# Side-chain swaps in a minibinder against an Actinomadura pentapeptide repeat-containing protein

The target is a pentapeptide repeat-containing protein from Actinomadura: MPDHGLMGTLARAVEQLGSAEMDVRLDGIDLLARLADNSPAPLEEAAEALTAFVRRRAPASRLDDRLISTAPRPRPKAGPQADVQAALTALGRMPRHCEHRGLNLSGLDLGRARLGGLNLSGAYLYLTELCDADLRHTNLRNAYLAYADLSGARLQGAILSRTILNRANLSGADLREADLHSTNLSSMILREVNLGGADLVGTDLRNARLDDVDLLDADLTGARLQGTVMTGVRGLTLDDLQLVAWTDEHTQVQERPAEPGFDPGGRDQAGRSTRPPSSS

The starting minibinder: SDKLDVEVKATLEDDDGNEIDVTEKVTLPVGDPKVDKIVLVKVYIEPEGIAVFFSYLVSKGKVFVIVFVRSDSDKNIDVKDVEVKVTDN

The two are predicted to dock like this:
Amino acid sequence: MPDHGLMGTLARAVEQLGSAEMDVRLDGIDLLARLADNSPAPLEEAAEALTAFVRRRAPASRLDDRLISTAPRPRPKAGPQADVQAALTALGRMPRHCEHRGLNLSGLDLGRARLGGLNLSGAYLYLTELCDADLRHTNLRNAYLAYADLSGARLQGAILSRTILNRANLSGADLREADLHSTNLSSMILREVNLGGADLVGTDLRNARLDDVDLLDADLTGARLQGTVMTGVRGLTLDDLQLVAWTDEHTQVQERPAEPGFDPGGRDQAGRSTRPPSSS
Amino acid sequence: SDKLDVEVKATLEDDDGNEIDVTEKVTLPVGDPKVDKIVLVKVYIEPEGIAVFFSYLVSKGKVFVIVFVRSDSDKNIDVKDVEVKVTDN
Repeated sequence: MPDHGLMGTLARAVEQLGSAEMDVRLDGIDLLARLADNSPAPLEEAAEALTAFVRRRAPASRLDDRLISTAPRPRPKAGPQADVQAALTALGRMPRHCEHRGLNLSGLDLGRARLGGLNLSGAYLYLTELCDADLRHTNLRNAYLAYADLSGARLQGAILSRTILNRANLSGADLREADLHSTNLSSMILREVNLGGADLVGTDLRNARLDDVDLLDADLTGARLQGTVMTGVRGLTLDDLQLVAWTDEHTQVQERPAEPGFDPGGRDQAGRSTRPPSSS
Repeated sequence: SDKLDVEVKATLEDDDGNEIDVTEKVTLPVGDPKVDKIVLVKVYIEPEGIAVFFSYLVSKGKVFVIVFVRSDSDKNIDVKDVEVKVTDN
């Protein structure tokens, strides 16, 4: 107990993060989270300590393979260990007072992580494995997700405006009601993605391929669809898109065949994209 | 050698077809080949308001370079071409 001030408490918490004992590491994480909640003074140092902790304990492997291989990667069997998850939760709940330094969560194995409702705005997440992660209602505005693996991720209601998604893997992701307005998705390949009710206003989809994508009730007003190829899509026709979005002679839409037993009349409004009603 | 000099030349292109060339030079430590390292360098291009991110993955004795960009404006900006030169130090 030689240190009695905020910085002394911070130093003790950081020492706890280096413990071989899980329960001591969890105590350190909790102390850092409480320090950040109660005072702006230790906030940046607490965030740096928790970030360094996560980076030491959850580095992704075979990052070079992600850049050069098209082979499927193994799906995670479990989420992060309890201390890593606690650190991520603490980081995602911290106030953002200074935007010049985003959280560096790049190159990590965060498969199946529980990140729902957290604030990861501006975070560096490139090369990070987020397959099957819970990202529902997560704030990812301005985040850097280039080359991230988001396959199978739950992104319902996530805020993805101005997010960098170059070469990210969104195969099988659930983006229902996600905010993707003005996001650059150009040249991406989206397979089996659910974009039902998503906000795609002004979204750049030029030269993208959308295979087996659900767009029911999505808002594509002002979206850029030049060169976009959609196969097996649901919820939109080319004629509908030409009313609200930017198309050219290369824009292709092949609608998914109707499923037996489904009511096709439920798509009468789906020919035009709409935003869900706001709630208050 | 335990250091690599890396020069990266990136060509950026905006929605109007205008091109901007950016060159970044960095010296990277080549530590334990079993440990992957990511080095991030952010270069801000004024007055265009463009942030260019040079990410260097050092893995298994190799360097992989990822370049991506963000613009302060509503214009989309893309990386058109990347040239990398590596010199053993």

Every structure and outcome described here is a computed prediction, and none rests on a binding measurement.

1. What happens when L40V shortens a side chain on the binder's third strand? The swap is predicted to be helpful, and this design becomes the current lead. Leucine rests against target Y124 and Y126, while valine also meets Y144. The hydrogen bond to target Y144 passes from binder R70 to S55, and binder I38 and F53 gain contact with target S106 and I164, respectively. The smaller residue may let the sheet settle more snugly, although binder D15 loses its salt bridge to target R224.

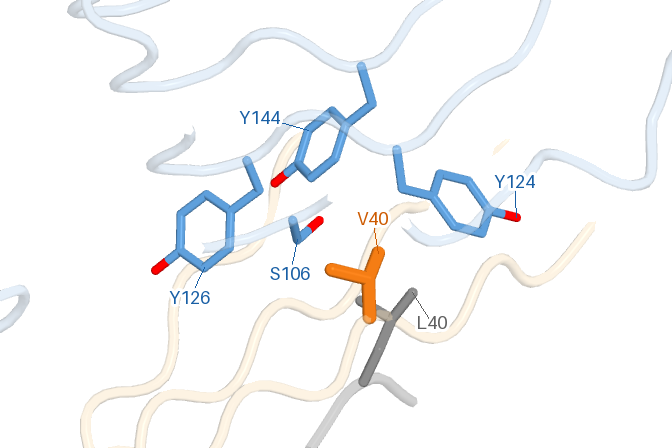
L40V beside target S106, Y124, Y126 and Y144, with the old side chain in gray, the new one in orange and target residues in blue. These views use one predicted model apiece and draw its polar contacts as dashes; the description keeps to bonds found in a majority of the models.

2. Can histidine stand in for tyrosine on the fourth strand, as in Y56H? It is predicted to be very damaging. Binder Y56 only grazes target Y126, yet the variant cannot be placed on the target with confidence. So faint a contact does not explain the loss, and the tyrosine may instead support the binder's own fold.

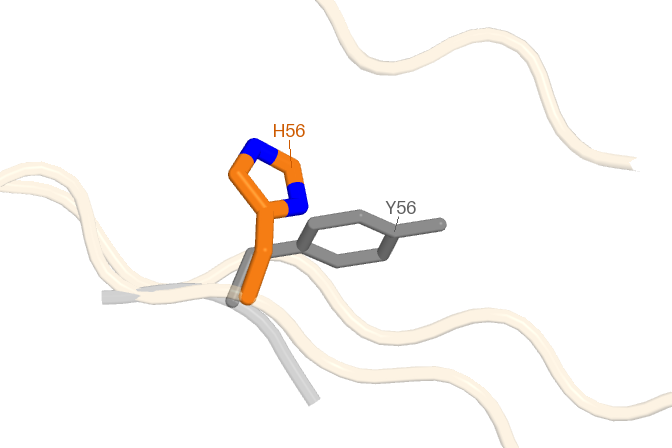
Y56H, with no target residue near enough to be drawn.

3. What does trimming the fifth strand with V69A do? It is expected to enhance affinity, and joins L40V in the current lead. Valine and alanine alike only brush target I164. The gains lie elsewhere: binder D15 forms salt bridges with target R206 and R224, and the backbone of binder S71 hydrogen-bonds to target R162. The benefit therefore seems indirect, perhaps from a small shift in how the binder sits.

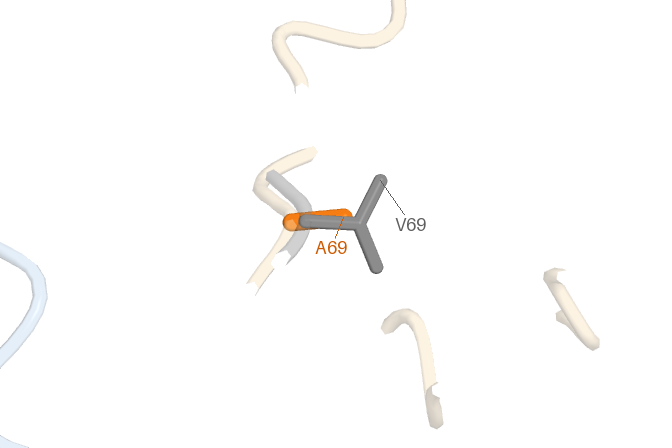
V69A, which has no target residue close enough to show.

4. How does the binder respond to a hydroxyl at position 40, through V40T? The swap is expected to hurt. Threonine has nearly the shape of valine and gains a hydrogen bond to target Y126, but loses contact with Y124 and Y144. Binder F53 also parts from target I164. Nonpolar packing across the target's tyrosine cluster appears to be worth more here than the new bond.

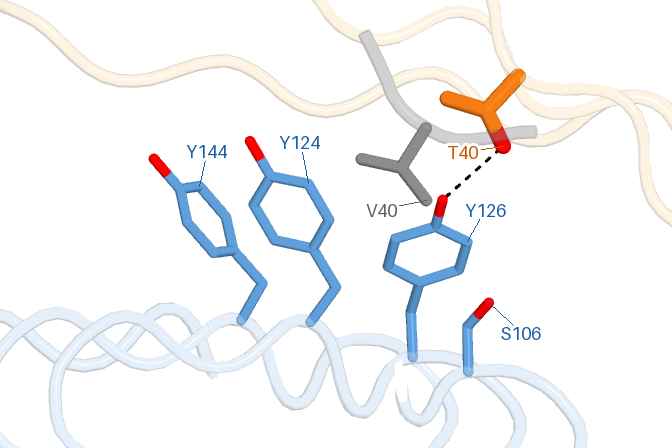
V40T with target S106, Y124, Y126 and Y144.

5. What if F64M trades a ring for a flexible chain on the fifth strand? This variant is expected to be a weaker binder. Methionine lies against target D64 and L67 just as phenylalanine does, while binder V40 loses touch with target Y126. The contacts at the swapped position offer no clear reason for the decline.

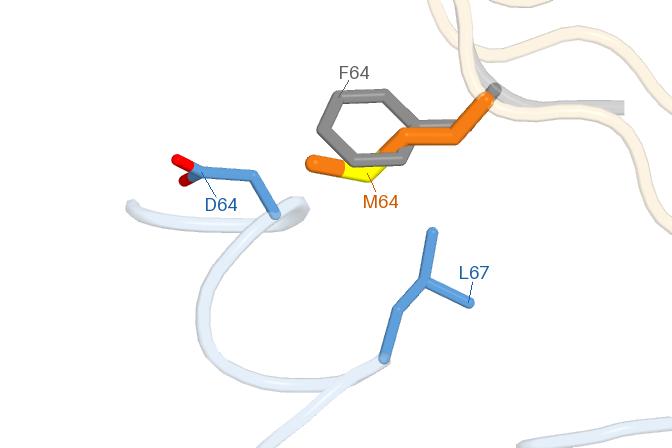
Binder swap F64M next to target D64 and L67.

6. With A69 now in the binder, does a return to leucine through V40L matter? It is predicted to be strongly harmful. Position 40 loses target Y144, binder S55 gives up its hydrogen bond to that tyrosine, and binder I38 and F53 leave target S106 and I164, respectively. This undoes the gains of the first trial and supports the idea that compact valine fits the cluster better.

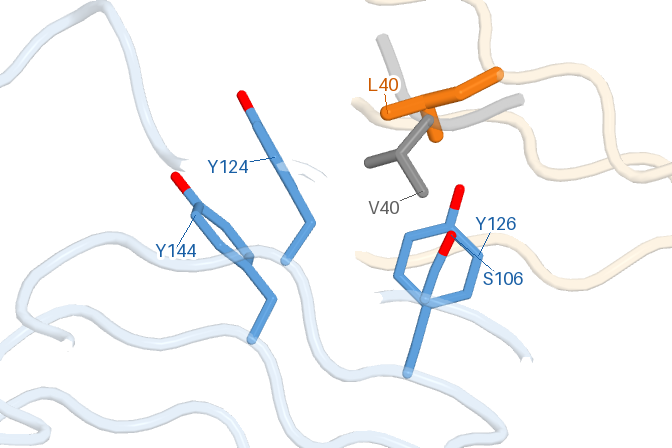
V40L among target S106, Y124, Y126 and Y144.

7. What comes of S59R, which puts a positive charge on the fourth strand near target D64? It is expected to reduce affinity sharply. Serine already touches that aspartate, and arginine adds a salt bridge to it, but binder K60 loses both its own bridge and its packing there. The arginine seems merely to displace an existing partner while crowding positive charges together.

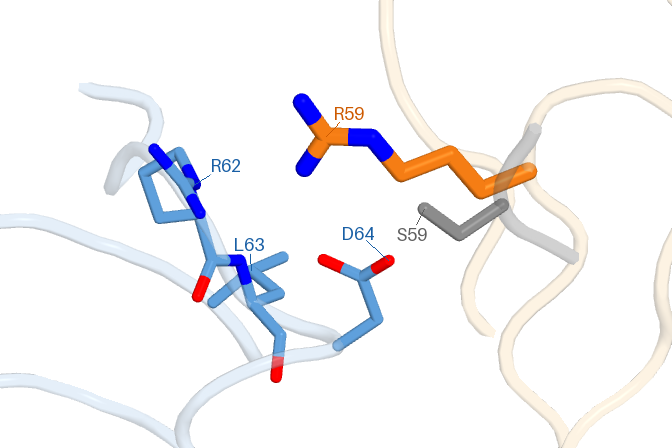
S59R near target R62, L63 and D64.

8. How does a small polar residue fare in place of the binder's ring in F64N? The swap is predicted to be tolerated, with about no change, and the current lead keeps phenylalanine. Asparagine holds on to target L67 and lets go of target D64. A ring is apparently not essential here, though the contacts do not explain why asparagine does better than methionine.

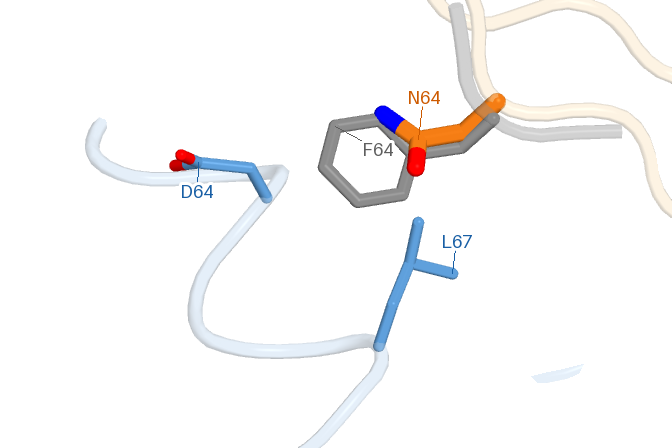
Binder swap F64N beside target D64 and L67.

9. What follows when I38Y sets a large aromatic residue on the third strand? The result is expected to be a much weaker binder. Tyrosine keeps isoleucine's contacts with target L63, S106, G107 and Y126, adding L127 and a backbone hydrogen bond to N104. However, binder L57 loses target L63, and binder R70 loses target I164. The added bulk may gain its local contacts by disturbing the fit elsewhere.

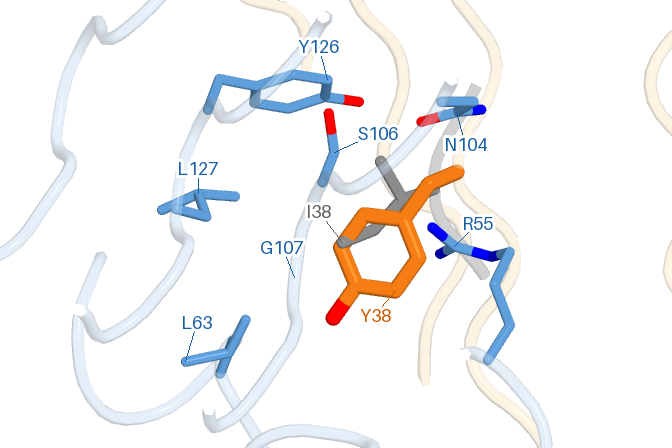
I38Y surrounded by target R55, L63, N104, S106, G107, Y126 and L127.

10. Does the fourth strand respond to L57V as the third does to L40V? No, this swap is predicted to be highly damaging. Leucine spans target L63, D64 and L67 on a helix, whereas valine misses D64. Binder V40 also loses its packing against target Y124, Y126 and Y144. Leucine's reach may be what seats the sheet against the helix and the tyrosines at once.

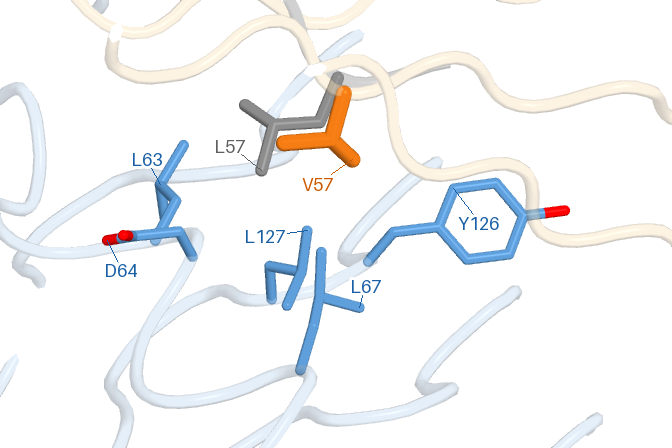
L57V with target L63, D64, L67, Y126 and L127.

11. What is the effect of removing a binder loop's negative charge with D72Q? It is expected to hurt badly. Binder D72 makes a backbone hydrogen bond to target R162, which glutamine hardly reaches. Binder V40 and S55 also lose their packing and hydrogen bond, respectively, with target Y144. An acidic residue plausibly helps hold this loop near the target's arginine.

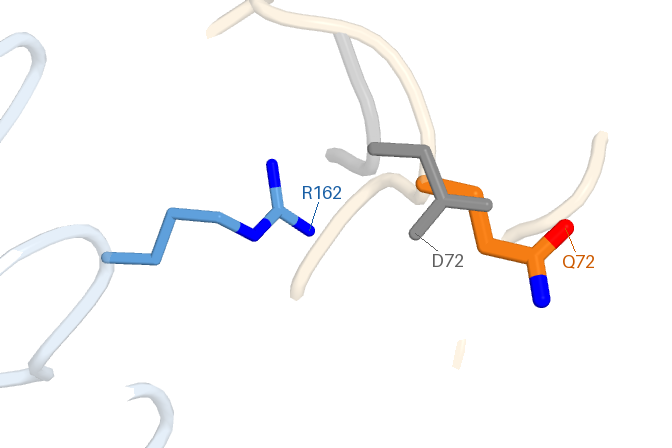
D72Q next to target R162.

12. Can an aromatic residue take over from arginine on the fifth strand, as in R70Y? The exchange is predicted to be harmful. Arginine hydrogen-bonds to the backbone of target N142 and R162 and lies against both, as well as I164. Tyrosine retains only I164, and the salt bridges of binder D15 disappear too. A rigid ring probably cannot mimic arginine's long reach and hydrogen-donating tip.

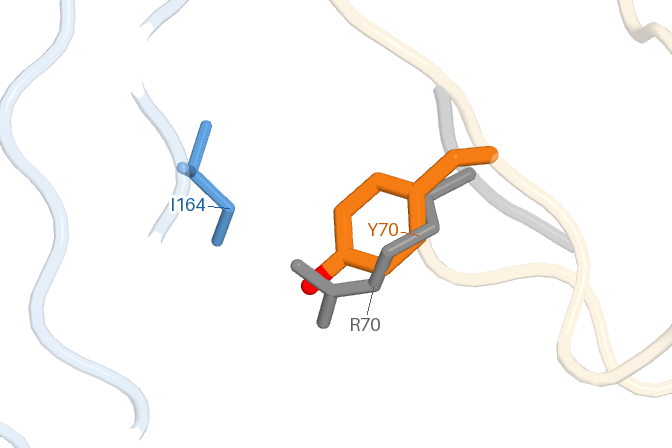
R70Y beside target I164, with the old binder laid onto the new pose.

13. What if D36V makes a binder loop residue hydrophobic near target L63? This is expected to reduce affinity greatly. Valine does nestle against that leucine, which aspartate only skims. Meanwhile binder I38 loses target Y126, and binder V40 loses target Y124 and Y144. The new contact may draw the third strand away from the tyrosine cluster, a cost that gains along the fifth strand do not seem to repay.

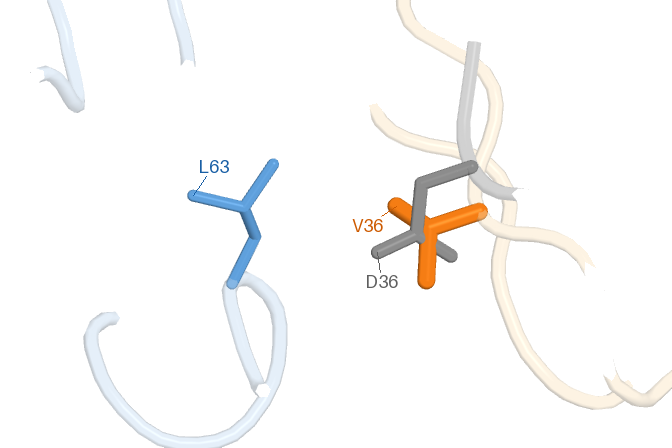
D36V near target L63.

14. How does L57K fare, with a lysine on the fourth strand close to target D64? It is predicted to be severely damaging. No reliable bound arrangement emerges, so there are no new contacts to interpret. Leucine's partners include the nonpolar target residues L63 and L67, and together with L57V this suggests that the position needs both reach and hydrophobic character.

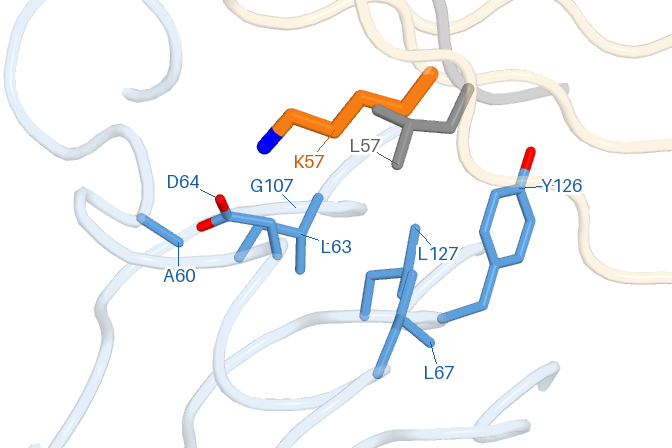
L57K with target A60, L63, D64, L67, G107, Y126 and L127.

15. What happens when I66D puts a charge in place of a nonpolar residue on the fifth strand? The swap is predicted to be advantageous, and it enters the current lead. Isoleucine touches only target Y147, while aspartate keeps that contact, meets target Y126 and hydrogen-bonds to it. A tyrosine hydroxyl is a good donor to a carboxylate, and the gain likely comes from adding this bond without giving up other contacts.

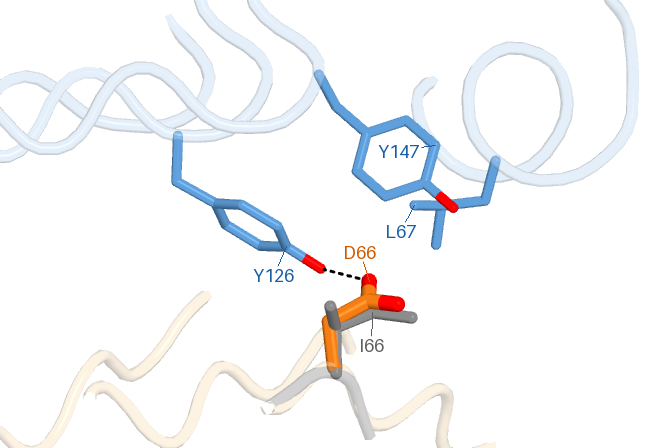
I66D beside target L67, Y126 and Y147.

16. Is leucine a match for phenylalanine further along the fifth strand, in F68L? The variant is expected to be a weaker binder. The ring covers target Y144, A146, Y147, I164 and N166, while leucine gives up A146 and Y147. This broad patch seems to suit a wide, flat side chain.

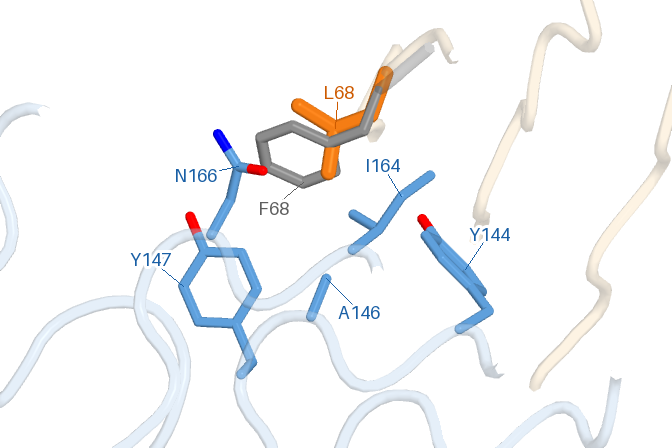
F68L against target Y144, A146, Y147, I164 and N166.

The best design overall carries L40V+V69A+I66D and is expected to be a much stronger binder than the start, with a confidently predicted interface: SDKLDVEVKATLEDDDGNEIDVTEKVTLPVGDPKVDKIVVVKVYIEPEGIAVFFSYLVSKGKVFVDVFARSDSDKNIDVKDVEVKVTDN

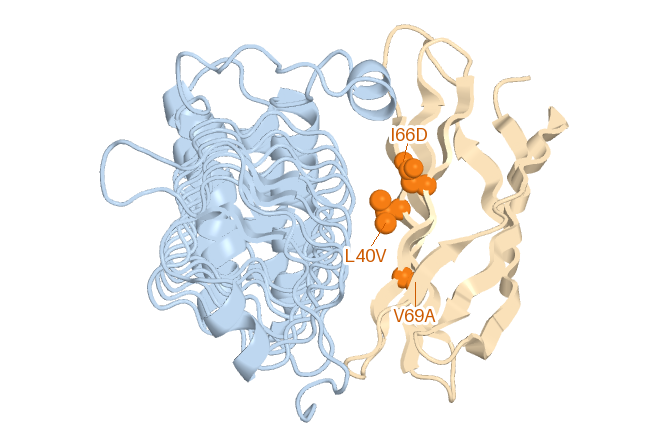
The whole final complex, with the target in pale blue, the binder in pale orange and side chains that differ from the start as orange spheres.

The predictions favor a binder sheet that fits closely over target Y124, Y126, Y144 and Y147. On the binder, that means compact, nonpolar valine at 40, isoleucine over bulky tyrosine at 38, a broad ring at 68 and a hydrogen-bond acceptor such as aspartate at 66, supported by F53 and S55. Facing the target helix at L63, D64 and L67, they favor leucine at binder position 57, while binder position 64 accepts phenylalanine or asparagine more readily than methionine.

Around this core, the favored polar pairs are binder K60 with target D64, binder R70 with the backbone of target N142 and R162, binder D72 with target R162, and binder D15 with target R206 and R224. Binder D36, Y56 and A69 are preferred despite scant contact with the target. The predictions argue against lysine at binder position 57, a rival to binder K60, and any new local contact that costs the binder its packing on the target's tyrosines.